# Substitutions in a minibinder against single-stranded DNA-binding protein

The starting design is a helical minibinder of 63 residues that lies across the β-strands of its target, single-stranded DNA-binding protein.

Target sequence: MLNKVILIGRLGKDPEVRYTPNSEAVCNFSVATSESWKDQNGQRQERTEWHNITMYRKLAEIAGQYLKKGSQVYLEGKIQTRKYTDKNGIERTAYDIIVNEMKMLGGNDGQQAQSARNGAPPAPPKAKQTAPAQPREDIDDDIPF

Starting design: SLTDELVALAQEFLERIKDDEDADERFNAFGRFIQRNQYILSMRELVAAAREFIAEYDRERAQ

Computed backbone of the complex, before any changes:
Amino acid sequence: MLNKVILIGRLGKDPEVRYTPNSEAVCNFSVATSESWKDQNGQRQERTEWHNITMYRKLAEIAGQYLKKGSQVYLEGKIQTRKYTDKNGIERTAYDIIVNEMKMLGGNDGQQAQSARNGAPPAPPKAKQTAPAQPREDIDDDIPF
Amino acid sequence: SLTDELVALAQEFLERIKDDEDADERFNAFGRFIQRNQYILSMRELVAAAREFIAEYDRERAQ
């Protein structure tokens, strides 16, 4: 399939979960990938690339329950482009990855990565009270690509 | 499945690097390697490349 993307990386911030008027969950977060290298002068260079992640329905609920900043994940999905007009009237293009498969790889305080797939029933959520859900900073505000 | 194999390799690599001082950098490098090669390689080839990436890490540690 020409439109398939795999990401293995860590979450840059806690997931943000919201619900549509039809009570369907939507989860948004970002994943950073980074690389470093030595240039011709022997100096270490580093580049960070941010990836906008969107999940829907069951995956979104699982992500909101189990993922946090720094979580290590395998994500598989597809790239969708989105056009919008910024506050200065300039038309911009954003790239979103719509995830259809996620696997937790572990790395939180030594927990083993679980094969938590769409089919696995999640444990009942603990009594974690959600503060008023404010959208985190818009990750499309200033994206170098 | 090939996806399960790739996930298992990522978990295996995480276990190998867990005590390295540069574990975060090594995990990021693995993730970037997969991200870049997925556009060139089939899934079967990508799994094989991930195995070689880990084997190269093992050789580096053995010096």

Binder helix 1 rests on a largely nonpolar patch around target Ile6, Tyr74 and Leu105. Helix 2 covers target Ile8 with Phe27, Phe30 and Ile34, while its Asp24 and Asn28 engage target Arg10. From helix 3, Met43 touches target Ile6. All structures and changes in binding are computational predictions, untested by experiment. Each mutant is compared with the template, the best design up to that point, and all substitutions are in the binder.

1. Changing valine 7 to phenylalanine and glutamine 38 to glutamate is predicted to weaken binding greatly. In the template, Val7 sits against target Tyr74 and Lys103, and binder Gln38 hydrogen-bonds to the backbone of target Ile6. The mutant cannot be placed reliably, so its contacts are unknown. The ring may be too bulky, and glutamate lacks the amide's hydrogen-bond donor.

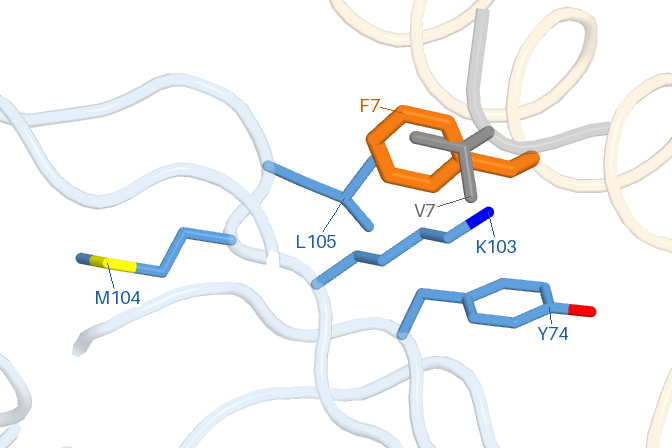
Valine 7 to phenylalanine near target Tyr74 and Lys103, with the old side chain in gray, the new one in orange and target residues in blue. Throughout, dashed lines are the polar contacts of just the one model drawn; the text goes by what most predictions agree on, which may be fewer bonds.

2. Leucine 6 to methionine, with asparagine 28 to valine, is predicted to weaken binding. Binder residue 6 keeps target Tyr74 but trades target Ile6 for Ile8. Binder Val28 lies against target Thr33 and Ser34 but cannot reproduce the asparagine's hydrogen bond to target Arg10. Losing that polar partner is a plausible cost.

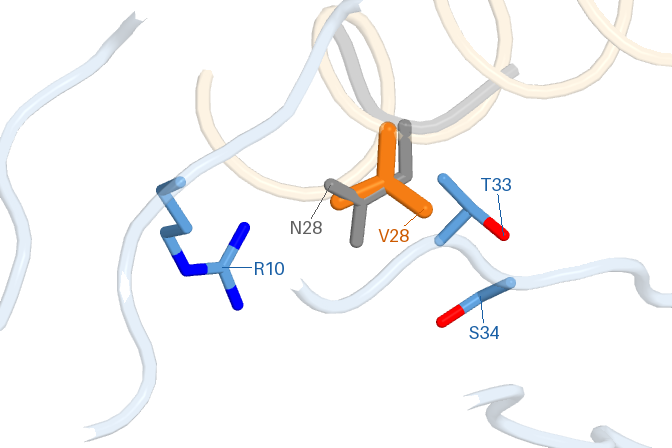
Asparagine 28 to valine, with target Arg10, Thr33 and Ser34.

3. The mutant carrying aspartate 24 to valine and arginine 36 to tyrosine is predicted to bind more weakly. The old side chains form salt bridges with target Arg10 and Glu35, respectively, whereas the new ones only graze the target. Binder Asn28 also loses its hydrogen bond to target Arg10. A new bridge from binder Glu25 to target Arg44 apparently does not compensate.

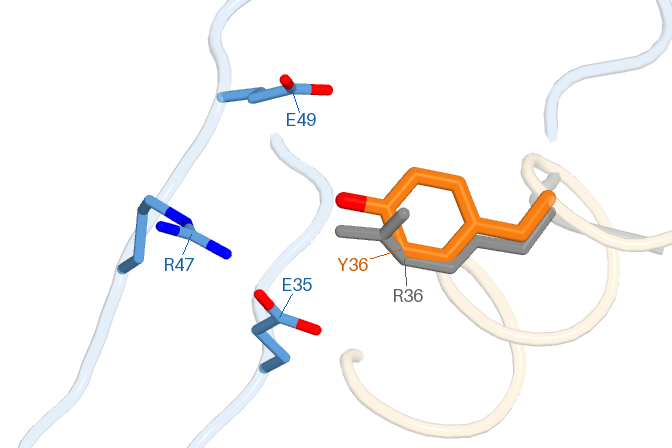
Arginine 36 to tyrosine, with target Glu35, Arg47 and Glu49.

4. Together, aspartate 4 to glutamine and glutamine 11 to tyrosine are predicted to weaken binding sharply. Binder Asp4 only brushes target Lys103, while binder Gln11 rests on target Leu105. No dependable model of the mutant complex emerges, so crowding by the ring and loss of a helpful negative charge remain conjectures.

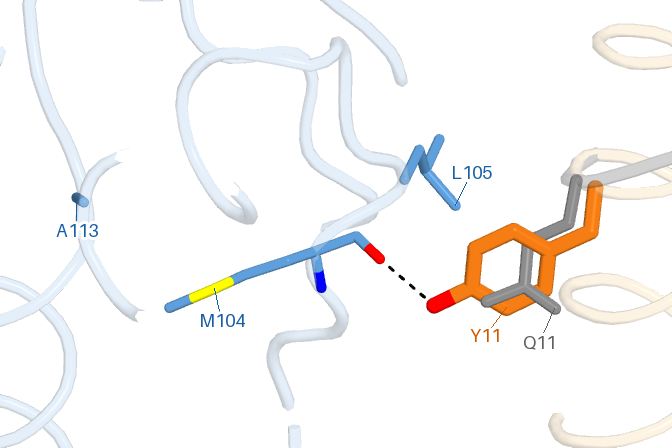
Glutamine 11 to tyrosine, with target Met104, Leu105 and Ala113.

5. Changing asparagine 28 to glutamate and glutamine 35 to isoleucine is predicted to strengthen binding. Binder Glu28 replaces a hydrogen bond to target Arg10 with a salt bridge, lies along target Ala32 to Ser34, and hydrogen-bonds to that serine, including backbone to backbone. Its charge and reach appear to suit the site despite nearby target Glu46. Binder residue 35 exchanges a hydrogen bond to target Thr33 for nonpolar contact with target Val5, which may also help. Both substitutions enter the template.

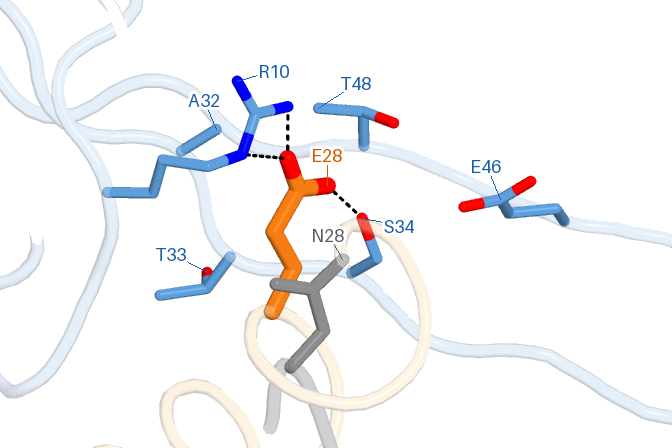
Asparagine 28 to glutamate, with target Arg10, Ala32, Thr33, Ser34 and Glu46.

6. Predicted binding is essentially unchanged by glutamate 28 to aspartate with arginine 32 to lysine. Binder Asp28 retains the salt bridge to target Arg10 but drops the hydrogen bonds to target Ser34. Binder Lys32 keeps the bridge to target Glu49, loses that to Glu35, and avoids the like charge of target Arg47. Conserving both charges may be enough here. The template is retained.

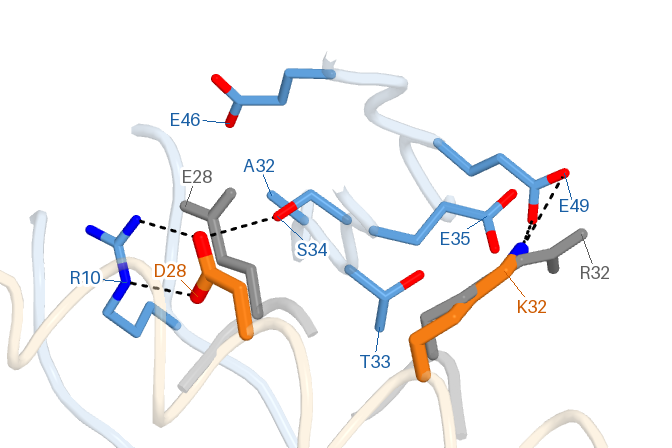
Glutamate 28 to aspartate and arginine 32 to lysine, with target Arg10, Ser34, Glu35 and Glu49.

7. Alanine 10 to serine, paired with leucine 14 to alanine, is predicted to weaken binding. Binder residue 10 keeps target Leu105 but loses target Ile8. Binder Leu14 covers target Gln72 and Leu105, whereas alanine scarcely reaches the surface. A more polar side chain and a much smaller one probably leave this patch less well buried.

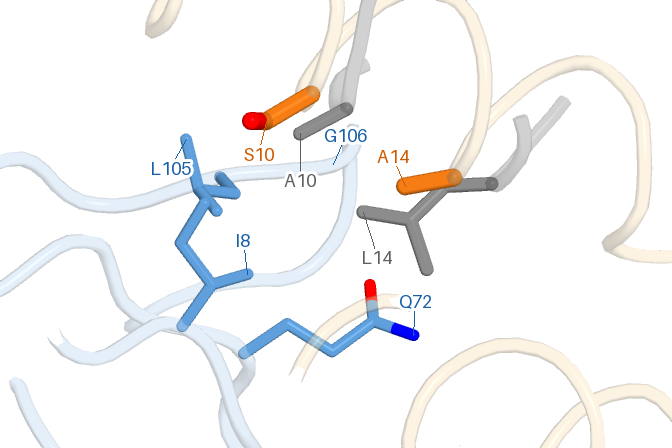
Leucine 14 to alanine and alanine 10 to serine, with target Ile8, Gln72 and Leu105.

8. Much weaker binding is predicted for glutamine 11 to lysine with leucine 14 to methionine. Both positions still touch target Leu105, and the methionine still meets target Gln72. Elsewhere, binder Leu6 and Ala10 lose target Ile8, although other contacts form. Poorer coverage of that isoleucine may matter, but the contacts do not readily explain so large an effect.

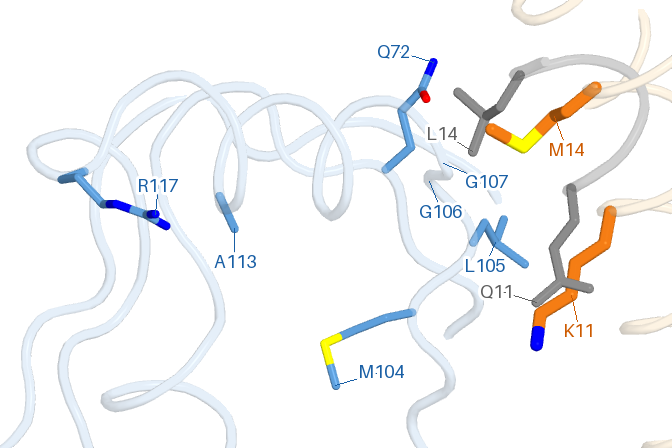
Leucine 14 to methionine and glutamine 11 to lysine, with target Gln72, Met104 and Leu105.

9. Changing glutamate 25 to arginine and glutamate 28 to aspartate leaves predicted binding about level. Binder residue 25 seems to swap one repulsion for another, from glutamate near target Glu46 to arginine near target Arg44. Binder Asp28 preserves the salt bridge to target Arg10 and the backbone hydrogen bond with target Ser34. Neither substitution is carried forward.

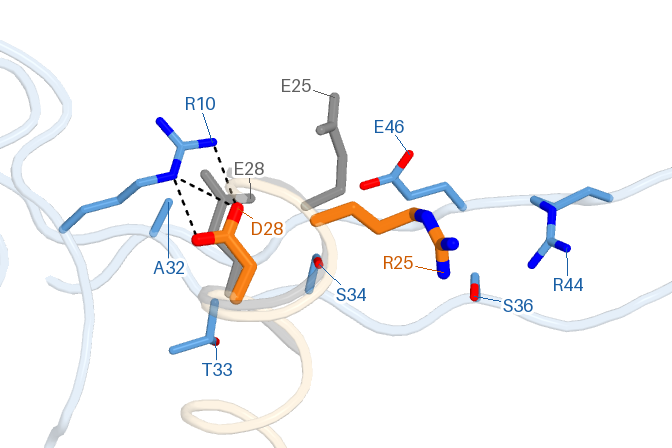
Glutamate 28 to aspartate and glutamate 25 to arginine, with target Arg10, Ser34, Arg44 and Glu46.

10. Glutamate 28 to asparagine, combined with glutamine 38 to histidine, is predicted to weaken binding severely. The mutant's position on the target is uncertain. Asparagine removes the charge that pairs with target Arg10, and histidine may be unable to copy the glutamine's fit against target Val5 and its hydrogen bond to the backbone of target Ile6.

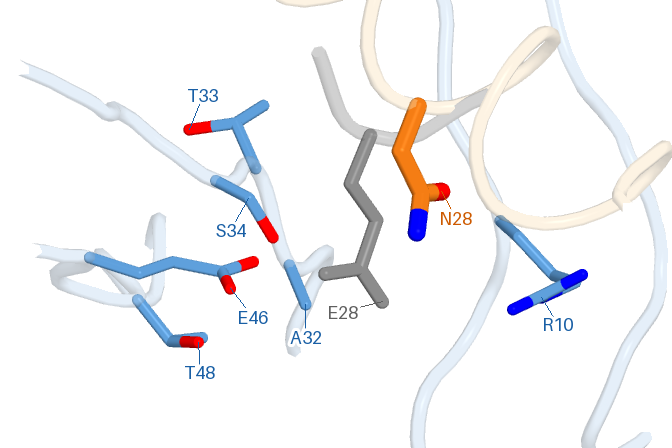
Glutamate 28 to asparagine, with target Arg10, Ala32, Thr33 and Ser34.

11. Together, glutamate 21 to proline and glutamate 25 to leucine are predicted to strengthen binding. Binder Leu25 rests against target Glu46, where glutamate had placed a like charge, and binder Glu28 is no longer close to that acid either. Relief of repulsion is a likely contributor. Binder residue 21 lies in a loop and makes no lasting target contact in either form, though proline could stiffen the loop. This mutant becomes the template.

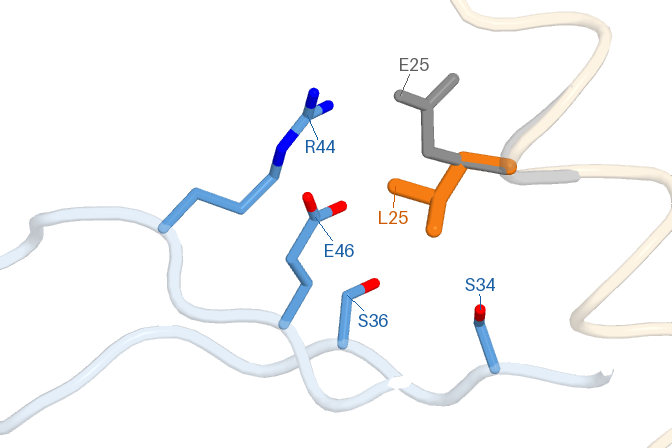
Glutamate 25 to leucine, with the old binder superimposed on the new pose, near target Ser34, Arg44 and Glu46.

12. The mutant with glutamate 28 to tyrosine and alanine 29 to threonine is predicted to bind far more weakly. Binder Tyr28 still lies along target Ala32 to Ser34 and keeps the backbone hydrogen bond, but it touches target Arg10 without a salt bridge and loses the side-chain bond to the serine. Binder residue 29 only skims target Ser34 before and after. Filling the site evidently may not make up for the missing carboxylate.

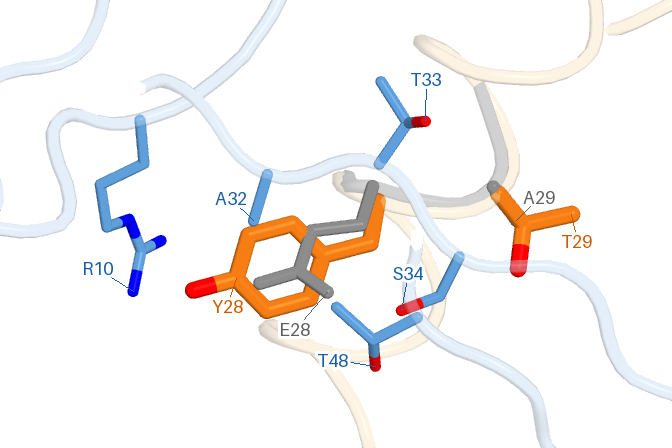
Glutamate 28 to tyrosine and alanine 29 to threonine, with target Arg10, Thr33 and Ser34.

13. Changing leucine 25 to arginine and glutamate 28 to asparagine is predicted to weaken binding greatly. Binder Arg25 leaves target Glu46 and lies against the like-charged target Arg44. Binder Asn28 maintains hydrogen bonding with target Ser34 but offers target Arg10 only a hydrogen bond. Since arginine at 25 is tolerated in mutant 9, the likelier costs are the lost salt bridge and the lost leucine.

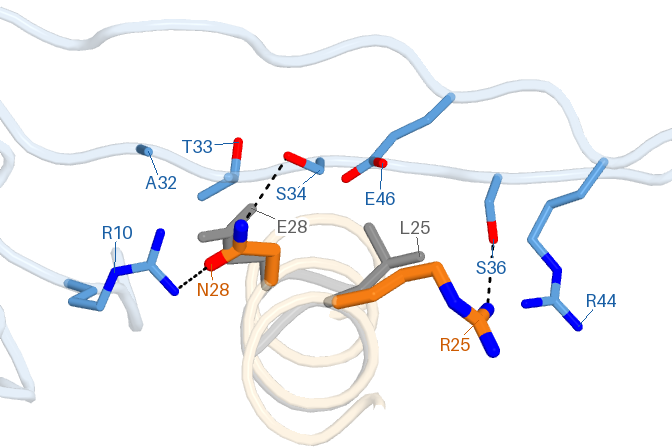
Glutamate 28 to asparagine and leucine 25 to arginine, with target Arg10, Ser34, Arg44 and Glu46.

14. Leucine 25 to glutamine, with glycine 31 to serine, is predicted to weaken binding substantially. Binder Gln25 gives up target Glu46 and hardly reaches target Arg44. Where glycine made only glancing contact, binder Ser31 presses on target Ile8 and hydrogen-bonds to its backbone. The binder shifts, however, and its Leu6 and Ala10 lose that isoleucine. Even a small side chain at 31 may prevent helix 2 from seating as before.

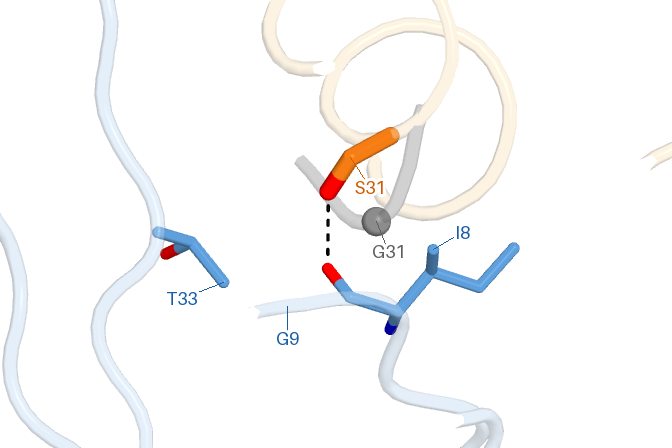
Glycine 31 to serine, with target Ile8, Gly9 and Thr33.

15. With aspartate 24 to lysine and leucine 25 to glutamate, binding is predicted to weaken sharply. The modelled complex is too uncertain to assign contacts. Judging from the template, lysine puts a positive charge where aspartate paired with target Arg10, and glutamate returns a negative one beside target Glu46, so both could be repelled.

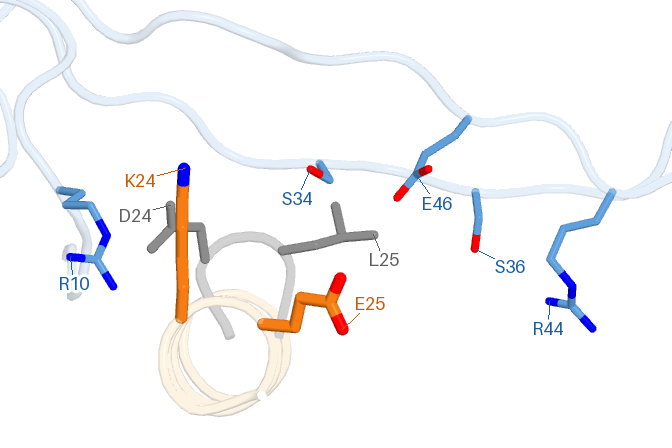
Aspartate 24 to lysine and leucine 25 to glutamate, with target Arg10, Arg44 and Glu46.

16. Threonine 3 to arginine, paired with arginine 32 to aspartate, is predicted to strengthen binding. Binder Arg3 keeps the threonine's contact with target Tyr74 and adds salt bridges to target Glu76 and Glu101, despite nearby target Lys103 and Arg117. Binder Asp32 forfeits a bridge to target Glu49 and sits against target Ser34 and Glu35. The new bridges offer the more obvious explanation, but neither substitution is tested alone. Both join the template.

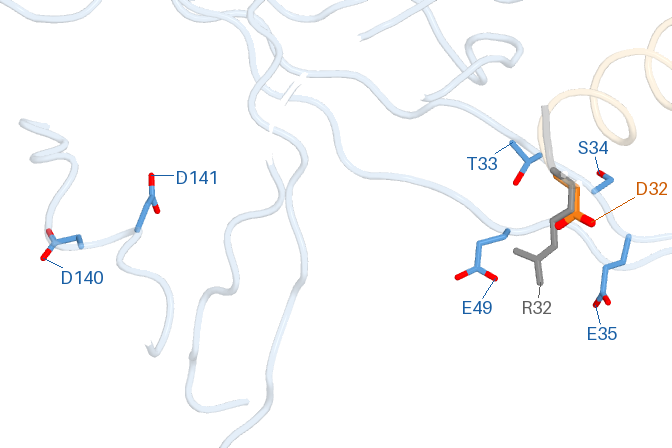
Arginine 32 to aspartate, with target Thr33, Ser34, Glu35 and Glu49.

17. Changing glutamate 28 to aspartate and aspartate 32 to arginine is predicted to weaken binding greatly. Binder Asp28 holds the bridge to target Arg10 but loses target Ala32, Thr33 and the hydrogen bonds to Ser34. Binder Arg32 gains bridges to target Glu35 and Glu49 while approaching target Arg47. Binder Leu25 and Tyr39 also lose target Glu46 and Lys4, respectively. The added bridges apparently cannot offset a looser fit along helix 2.

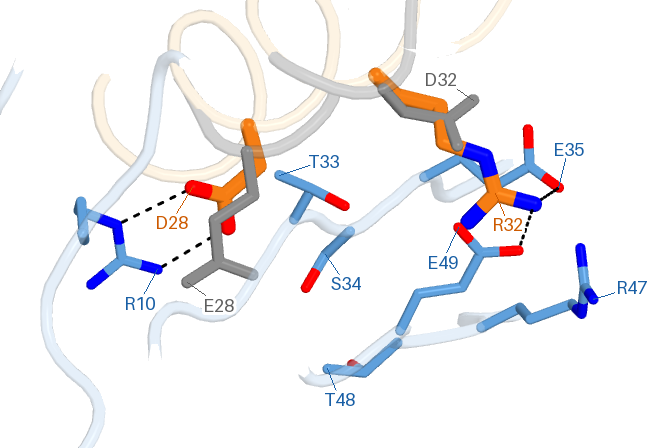
Glutamate 28 to aspartate and aspartate 32 to arginine, with target Arg10, Ser34, Glu35, Arg47 and Glu49.

18. Lysine 18 to arginine, with glutamate 28 to aspartate, is predicted to weaken binding. Binder residue 18 has no persistent target contact in either form. Binder Asp28 keeps the salt bridge and hydrogen bonds but no longer fits closely against target Arg10 and Ala32, and binder Tyr39 loses target Lys4. Shorter reach may be responsible, although mutants 6 and 9 suggest that its cost depends on the surrounding residues.

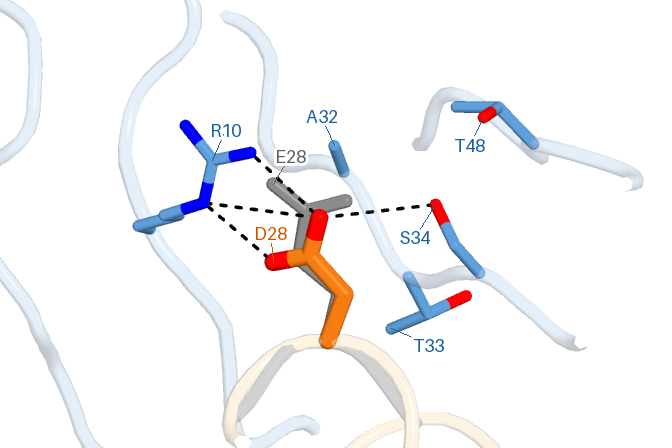
Glutamate 28 to aspartate, with target Arg10, Ala32, Thr33 and Ser34.

The best design is mutant 16, which is predicted to bind far more strongly than the start and has a confidently modelled interface. It carries threonine 3 to arginine, glutamate 21 to proline, glutamate 25 to leucine, asparagine 28 to glutamate, arginine 32 to aspartate and glutamine 35 to isoleucine.

Final design: SLRDELVALAQEFLERIKDDPDADLRFEAFGDFIIRNQYILSMRELVAAAREFIAEYDRERAQ

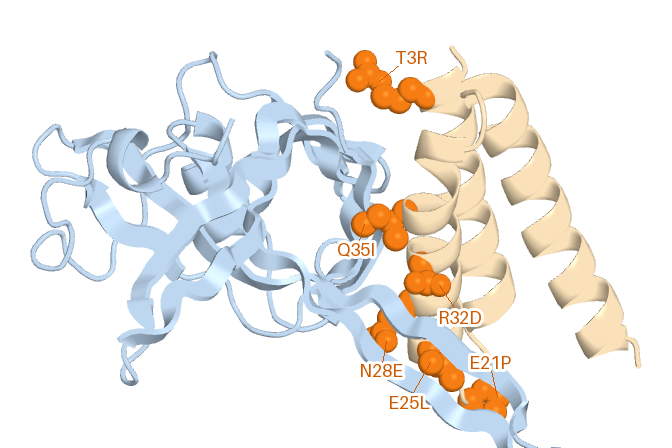
The whole final complex, with the target in pale blue, the binder in pale orange and side chains that differ from the start as orange spheres.

Because the substitutions come in pairs, preferences at single positions are inferences. The predictions favor acidic side chains at binder positions 24 and 28 to meet target Arg10, with glutamate the most dependable at 28 because it also reaches along target Ala32 to Ser34. They favor an uncharged leucine at binder position 25, between target Arg44 and Glu46, and arginine at binder position 3, facing target Glu76 and Glu101, accompanied by aspartate at binder position 32.

The favored design also keeps target Ile6, Ile8, Tyr74 and Leu105 covered, using binder Leu6, Val7, Ala10, Gln11, Leu14, Phe27, Phe30, Ile34 and Met43. Binder Gly31 allows a close approach, and binder Gln38 hydrogen-bonds to the target backbone. The predictions argue against giving up the negative charge at binder position 24 or 28, adding a side chain at 31, replacing the glutamine at 38, introducing rings at 7 or 11, or shortening the leucine at 14. An extra salt bridge or hydrogen bond is not expected to help if it disturbs the existing fit.